# Side-chain substitutions in a minibinder for POP5

The target was the ribonuclease P/MRP protein subunit POP5 from leafhoppers (Cicadellidae), and the binder was a helical protein of 75 residues. All structures and binding effects described here came from computational prediction, not from experiment.

Target sequence: MVRFKHRYFTVEIIPDHLPKLESFQINSHELTKGILNCIQELHGDFGVAAVTSGFKAKYCNPATRIGVIRSRHGPHRLVASSLPFMKSLQNKPVMLRTLYTGATLKQCFKFAVAYQKKELMKVWNSLPNNKARDALKNSFMDLSAFQEMELSIKVSTDLNSQTDAAD

Starting design: DPGYIRMLYIIGDIRNILMNLIEIVEEEGPSDDLTVETVREMLRSLRKLNEAVAGFVTSPRGKRVAQEVRDLFNQ

The predicted pose of the binder on its target:
């Protein structure tokens, strides 16, 4: 059975002048619409028509502002070139930062776990020492699955930064 | 406390992403870079993380931070 090839983007939503903990409630549907609006503004109806089939945000966490976006292979180049020009979501000024591009949803989620593990370690190192913090540190530092994902991410990142020659 | 709130946000995100990966393996089957063994380790890691979070949120600081998170999401 023949299936469409896709490309996936792991992105971070960066609201302008909004503190990191301030409420910014956006779901995957709103992210999808916002990106399509950006493409409309840059490339008109033809751009949207080129991208819209198979285009969807598959994940969006409003607290961490991490998202994963699916596009068809081919039109994904138009998506990739448009994302840096994001201006707003839900009438709030934002930027999108593309963190990773992958051939599968699994690759993007594996990247996102590794990314958030690094972010957690940064926050962890900044926290005041206390008993509850230390209990969490010990449990978190024993997570061998993050080790396996870090190895898988390195392989995928190397392929992504060199070429998608197999496709 | 902004540091602890950020910590809980990130832990929740990791939990959500791991659940999505498990669902993908259940629907599509394992792959070379997402094997059954990897999924089992993800499940163990998720259980350990959930236990650690439960321990934190029962502390006086953890109870306050958990309430702050709920308040931020109910705005």
């Amino acid at each position: 059975m023949v299936r469409f090839k896709h490309r996936y983007f792991t992105v971070e939503i960066i609201p302008d002048h909004l503190p990191k903990l301030e409420s910014f409630q956006i779901n995957s549907h709103e992210l999808t619409k916002g990106i399509l609006n950006c493409i409309q503004e840059l490339h008109g109806d033809f751009g949207v028509a080129a991208v819209t089939s198979g285009f969807k945000a598959k994940y969006c966490n409003p607290a961490t502002r991490i998202g994963v976006i699916r596009s068809r292979h081919g039109p994904h180049r138009l998506v990739a070139s448009s994302l840096p020009f994001m201006k707003s979501l839900q009438n709030k000024p934002v930027m999108l930062r593309t963190l990773y591009t992958g051939a599968t949803l699994k690759q993007c989620f594996k990247f996102a776990v590794a990314y958030q593990k690094k972010e957690l370690m940064k926050v962890w190192n900044s926290l005041p020492n206390n008993k509850a913090r230390d209990a969490l540190k010990n449990s978190f530092m024993d997570l061998s699955a993050f080790q396996e994902m870090e190895l898988s991410i390195k392989v995928s990142t190397d392929l992504n930064s060199q070429t998608d020659a197999a496709d | 406390d902004p540091g602890y709130i950020r910590m809980l946000y990130i832990i929740g995100d990791i939990r959500n992403i791991l659940m999505n990966l498990i669902e993908i393996v259940e629907e599509e089957g394992p792959s070379d870079d997402l094997t059954v063994e990897t999924v089992r380790e993800m499940l163990r890691s998720l259980r350990k993380l959930n236990e650690a979070v439960a321990g934190f949120v029962t502390s006086p600081r953890g109870k306050r931070v958990a309430q702050e998170v709920r308040d931020l999401f109910n705005q």

The starting design lay against POP5 mainly through its first helix. Binder Met7, Ile10 and Ile11 gathered around target Leu120, while binder Ile17, Leu21 and Ile24 met target Phe109. Between these groups, binder Asp13 hydrogen-bonded to target Tyr59, Asn61, Thr64 and Gln116. The loop after this helix reached target Lys106 and Lys110. Each candidate was made from, and compared with, the best design so far, called the template.

1. M7R was predicted to bind far worse. Met7, in the binder's first helix, had rested against target Leu120 and Leu136, whereas the arginine variant could not be placed reliably. A charge probably fitted poorly among leucines, which offer nothing to replace the water it must shed.

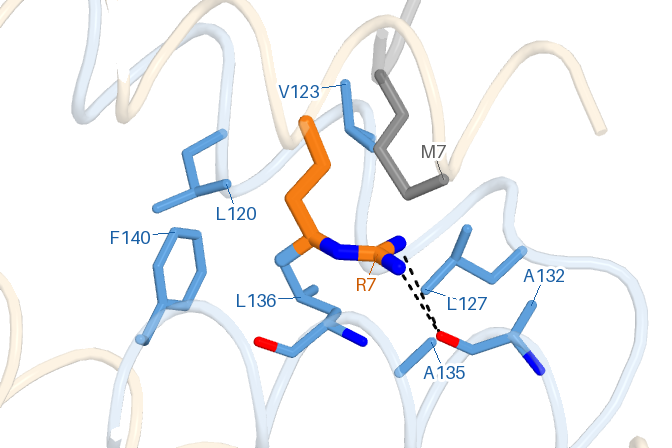
M7R is shown near target Leu120 and Leu136, with the old side chain gray, the new one orange and target residues blue. Throughout, dashed lines are the polar contacts of just the one model drawn; only those that persist from model to model count as bonds in the text.

2. I10L was predicted to be tolerated, leaving the template unchanged. Both side chains reached from the first helix to target Gln116, Glu119 and Leu120, and binder Arg6 gained a salt bridge to Glu119. The site apparently accepted either branching pattern in a nonpolar residue of this size.

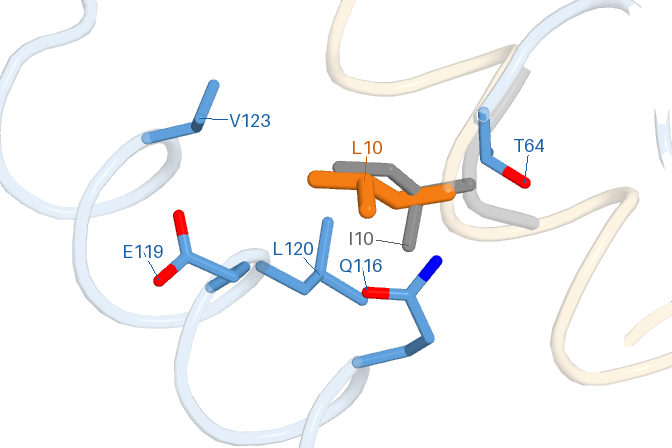
I10L is shown with target Gln116, Glu119 and Leu120.

3. R6E was level with the template by the score and was not kept. Glutamate preserved this first-helix position's contact with target Val123, touched target Leu21 and formed a salt bridge with target Lys20. It also lay near the negative Glu119 of the target, so attraction and repulsion may have offset each other.

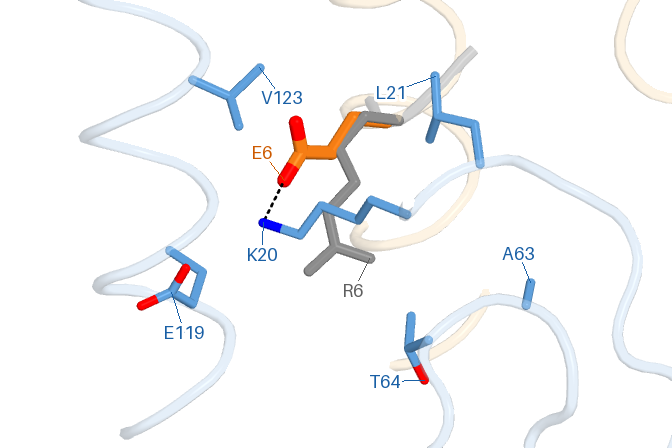
R6E is shown with target Lys20, Leu21, Glu119 and Val123.

4. Y4L with Y9R was strongly disfavored by the calculation. In the template's first helix, Tyr4 had touched target Leu127, and Tyr9 had touched target Leu21 and Ala63. No dependable arrangement emerged for the variant. Removing both rings may have cost too much nonpolar contact, but neither substitution could be blamed individually.

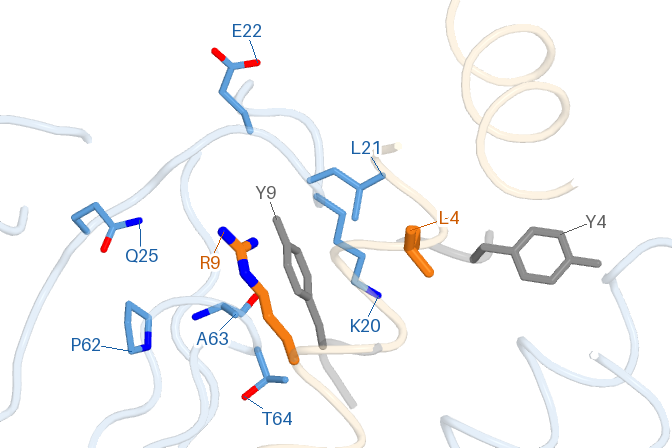
Y4L and Y9R are laid onto the template's pose, near target Leu21, Pro62 and Ala63.

5. D13N was predicted to bind about as well as the template, which stayed in place. Of aspartate's hydrogen bonds to target Tyr59, Asn61, Thr64 and Gln116, asparagine retained only the last. The binder shifted, however, and its Asn16, a helical turn away, took up hydrogen bonds to Tyr59 and Asn61. That exchange plausibly compensated for the loss.

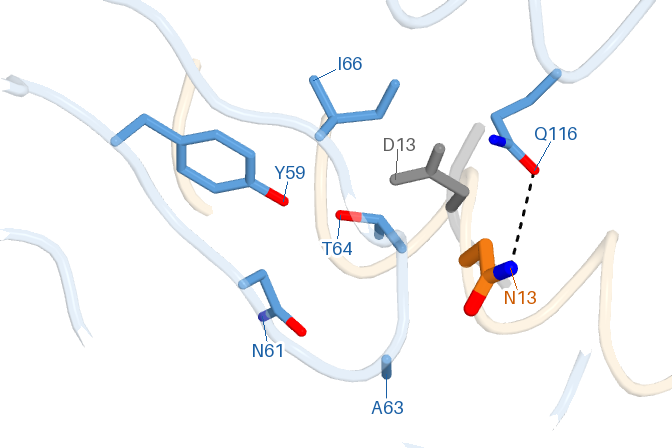
D13N is shown with target Tyr59, Asn61, Thor64 and Gln116.

6. I17M with N20E was favored by the calculation and became the new template. In the first helix, Met17 kept isoleucine's contacts with target Tyr59, Phe109, Ala112 and Val113 and extended to Gln116. Glu20 touched target Phe109, as asparagine had, and added Tyr59. Elsewhere, binder Ile14 and Leu49 gained contacts with target Phe140 and Leu143, respectively. The longer side chains may have filled this surface better, although their separate contributions were unresolved.

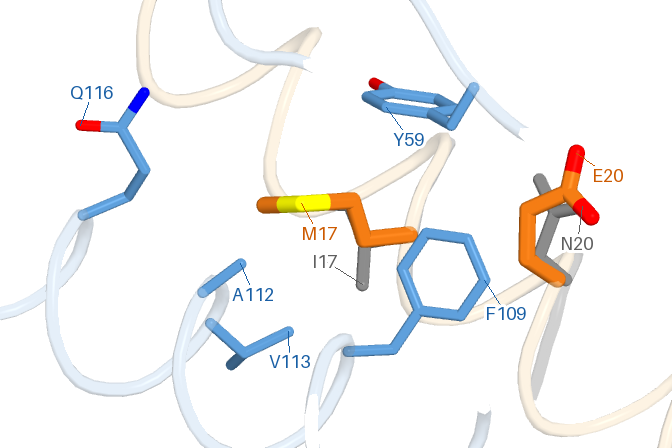
I17M and N20E are shown with target Tyr59, Phe109, Val113 and Gln116.

7. Y9F with I24E was inferior by the score and was set aside. Without the tyrosine hydroxyl, binder residue 9 lost the hydrogen bond it made in this template to the backbone of target Leu21, keeping contact only with Ala63. At the helix's other end, Glu24 still touched target Leu105 but traded isoleucine's packing against Lys106 and Phe109 for a salt bridge to target Lys58. Either substitution, or their combination, could have been responsible.

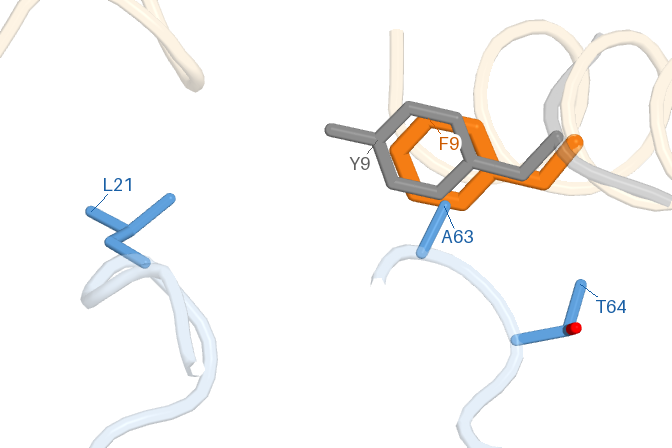
Y9F is shown with target Leu21, Ala63 and Thr64.

8. I14K was predicted to be severely damaging. Ile14, midway along the first helix, had nestled against target Gln116, Phe140 and Phe146, and with lysine the calculation found no trustworthy binding position. Burying a charged amine in this largely nonpolar site was the likely difficulty.

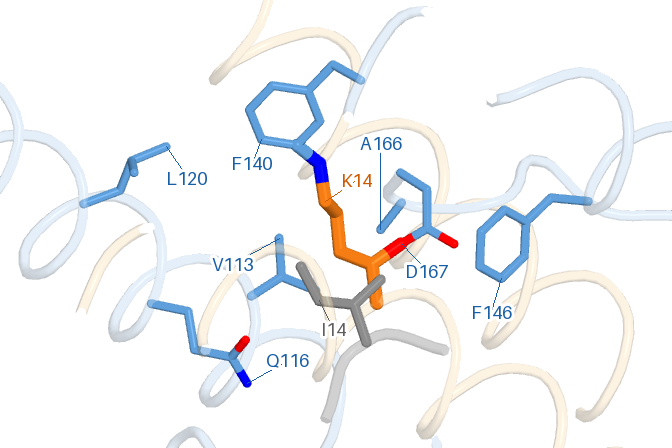
I14K is shown with target Gln116, Leu120, Phe140 and Phe146.

9. M17I with T38N was far inferior by the score. Restoring isoleucine removed the contact between binder residue 17 and target Gln116. Residue 38, in the second helix, only grazed the target, at Glu148 before and at Lys106 and Ile153 afterward. The binder shifted, and its Tyr9 lost the hydrogen bond to target Leu21. The result was consistent with a useful role for Met17, but did not isolate it, and these modest contact changes hardly explained so large a drop.

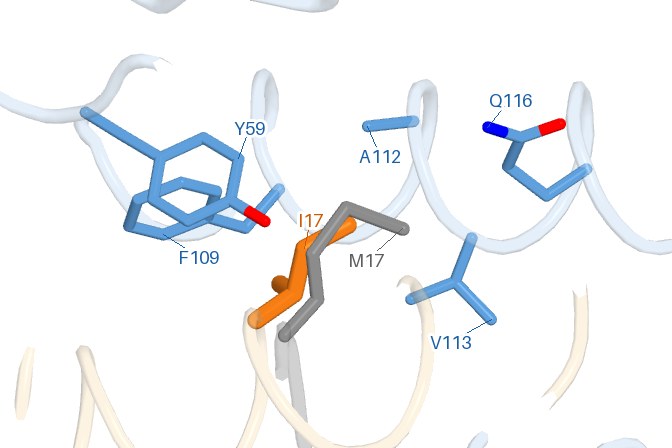
M17I is shown with target Tyr59, Phe109, Val113 and Gln116.

10. L34A was predicted to be advantageous and was carried forward in the template. Leu34, in the loop after the first helix, had leaned on target Lys106, whereas alanine made no persistent contact. Farther away, binder Met7 gained target Val123 and Leu127 while losing Leu136, and binder Tyr4 exchanged target Arg133 for Ala132. The local contacts did not explain the gain, though a smaller loop residue may have let the helix settle differently.

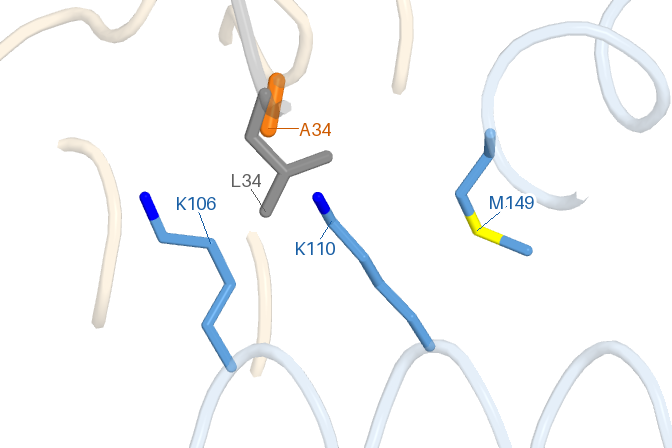
L34A is shown with target Lys106, Lys110 and Met149.

11. Y9Q was neither favored nor disfavored by the calculation and was not adopted. In the current template, Tyr9 touched only target Ala63. Glutamine kept that contact and hydrogen-bonded to the backbone of target Leu21. The ring thus seemed dispensable here, and the added bond brought no evident benefit.

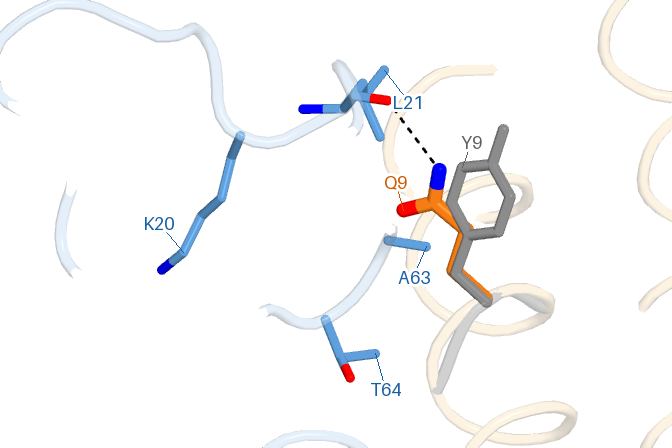
Y9Q is shown with target Leu21 and Ala63.

12. Y9Q with D32P left predicted binding essentially unchanged, so the template stood. Gln9 again added the bond to target Leu21 while touching Ala63. Binder loop residue 32 had no lasting target contact as either aspartate or proline, which may explain why it made little difference.

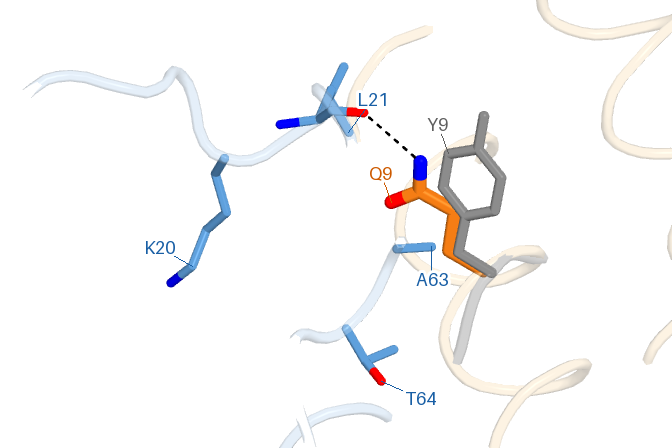
Y9Q is shown with target Lys20, Leu21, Ala63 and Thor64.

13. I24E alone was predicted to be tolerated but was not retained. Glutamate kept target Leu105 and lost Lys106 and Phe109, while neighboring binder Val25 picked up Lys106. This pointed toward Y9F, or the pairing, as the problem in candidate 7, although the template had since changed.

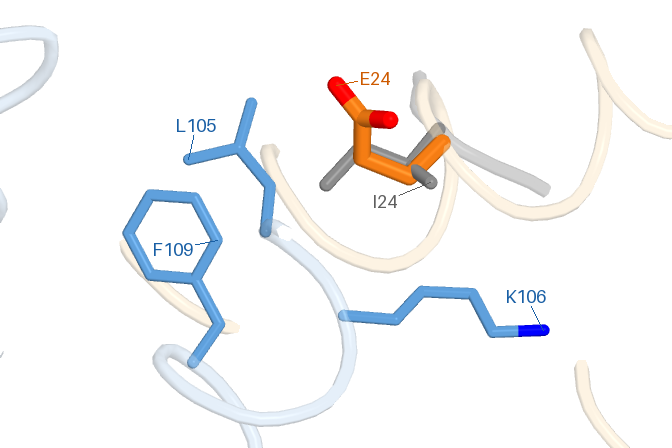
I24E is shown with target Leu105, Lys106 and Phe109.

14. R6N was comparable to the template by the score and did not replace it. Asparagine touched target Val123 just as arginine had, while some contacts of the binder's second helix rearranged. Together with R6E, this suggested that position 6 needed no particular charge.

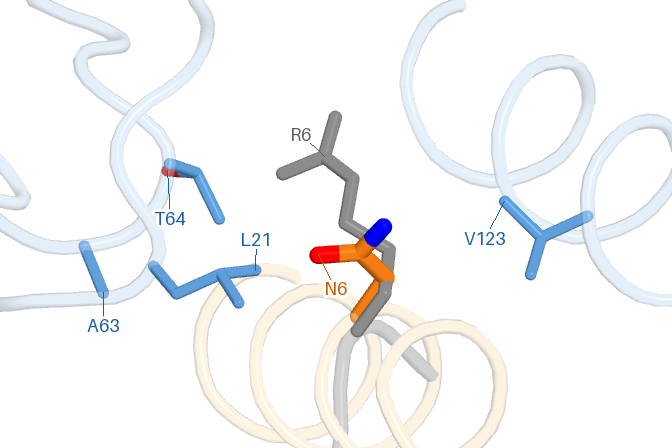
R6N is shown with target Leu21 and Val123.

15. D32P alone was predicted to be neutral and was not carried forward. Neither side chain engaged the target steadily, and binder Ile14 added a contact with target Lys117. As in candidate 12, the loop appeared to accommodate proline's restricted backbone without profiting from it.

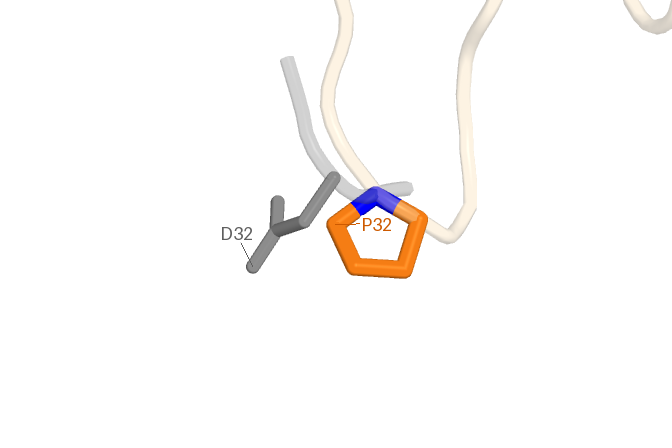
D32P is shown with no target residue close enough to be drawn.

The best design overall was candidate 10, which carried I17M, N20E and L34A. It was predicted to bind far better than the starting design, and its interface was modelled with confidence.

Final design: DPGYIRMLYIIGDIRNMLMELIEIVEEEGPSDDATVETVREMLRSLRKLNEAVAGFVTSPRGKRVAQEVRDLFNQ

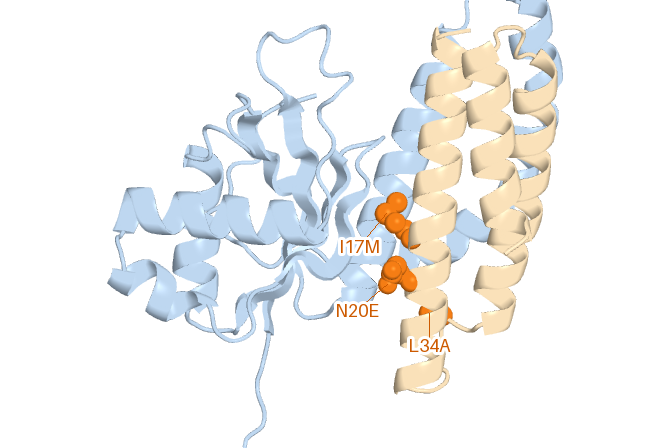
The final complex is shown with the target pale blue, the binder pale orange and the side chains from I17M, N20E and L34A as orange spheres.

For this target, the predictions favored a first helix with a largely nonpolar face: binder Met7, Ile10 and Ile11 around target Leu120, binder Ile14 against target Phe146, and binder Met17 and Leu21 against target Phe109. Binder Met42, Leu49, Val53 and Phe56 extended that surface from the second helix, although they were never varied. Met17 and Glu20 were favored as a pair, and alanine was preferred to leucine at loop position 34.

Binder position 13 suited a hydrogen-bonding side chain, either aspartate or asparagine, and position 10 accepted isoleucine or leucine. Positions 6, 9, 24 and 32 tolerated the single substitutions tried. The predictions argued most clearly against positive charges at positions 7 and 14, and also against the pairs Y4L with Y9R, Y9F with I24E, and M17I with T38N. An extra salt bridge or hydrogen bond at the rim did not by itself improve predicted binding.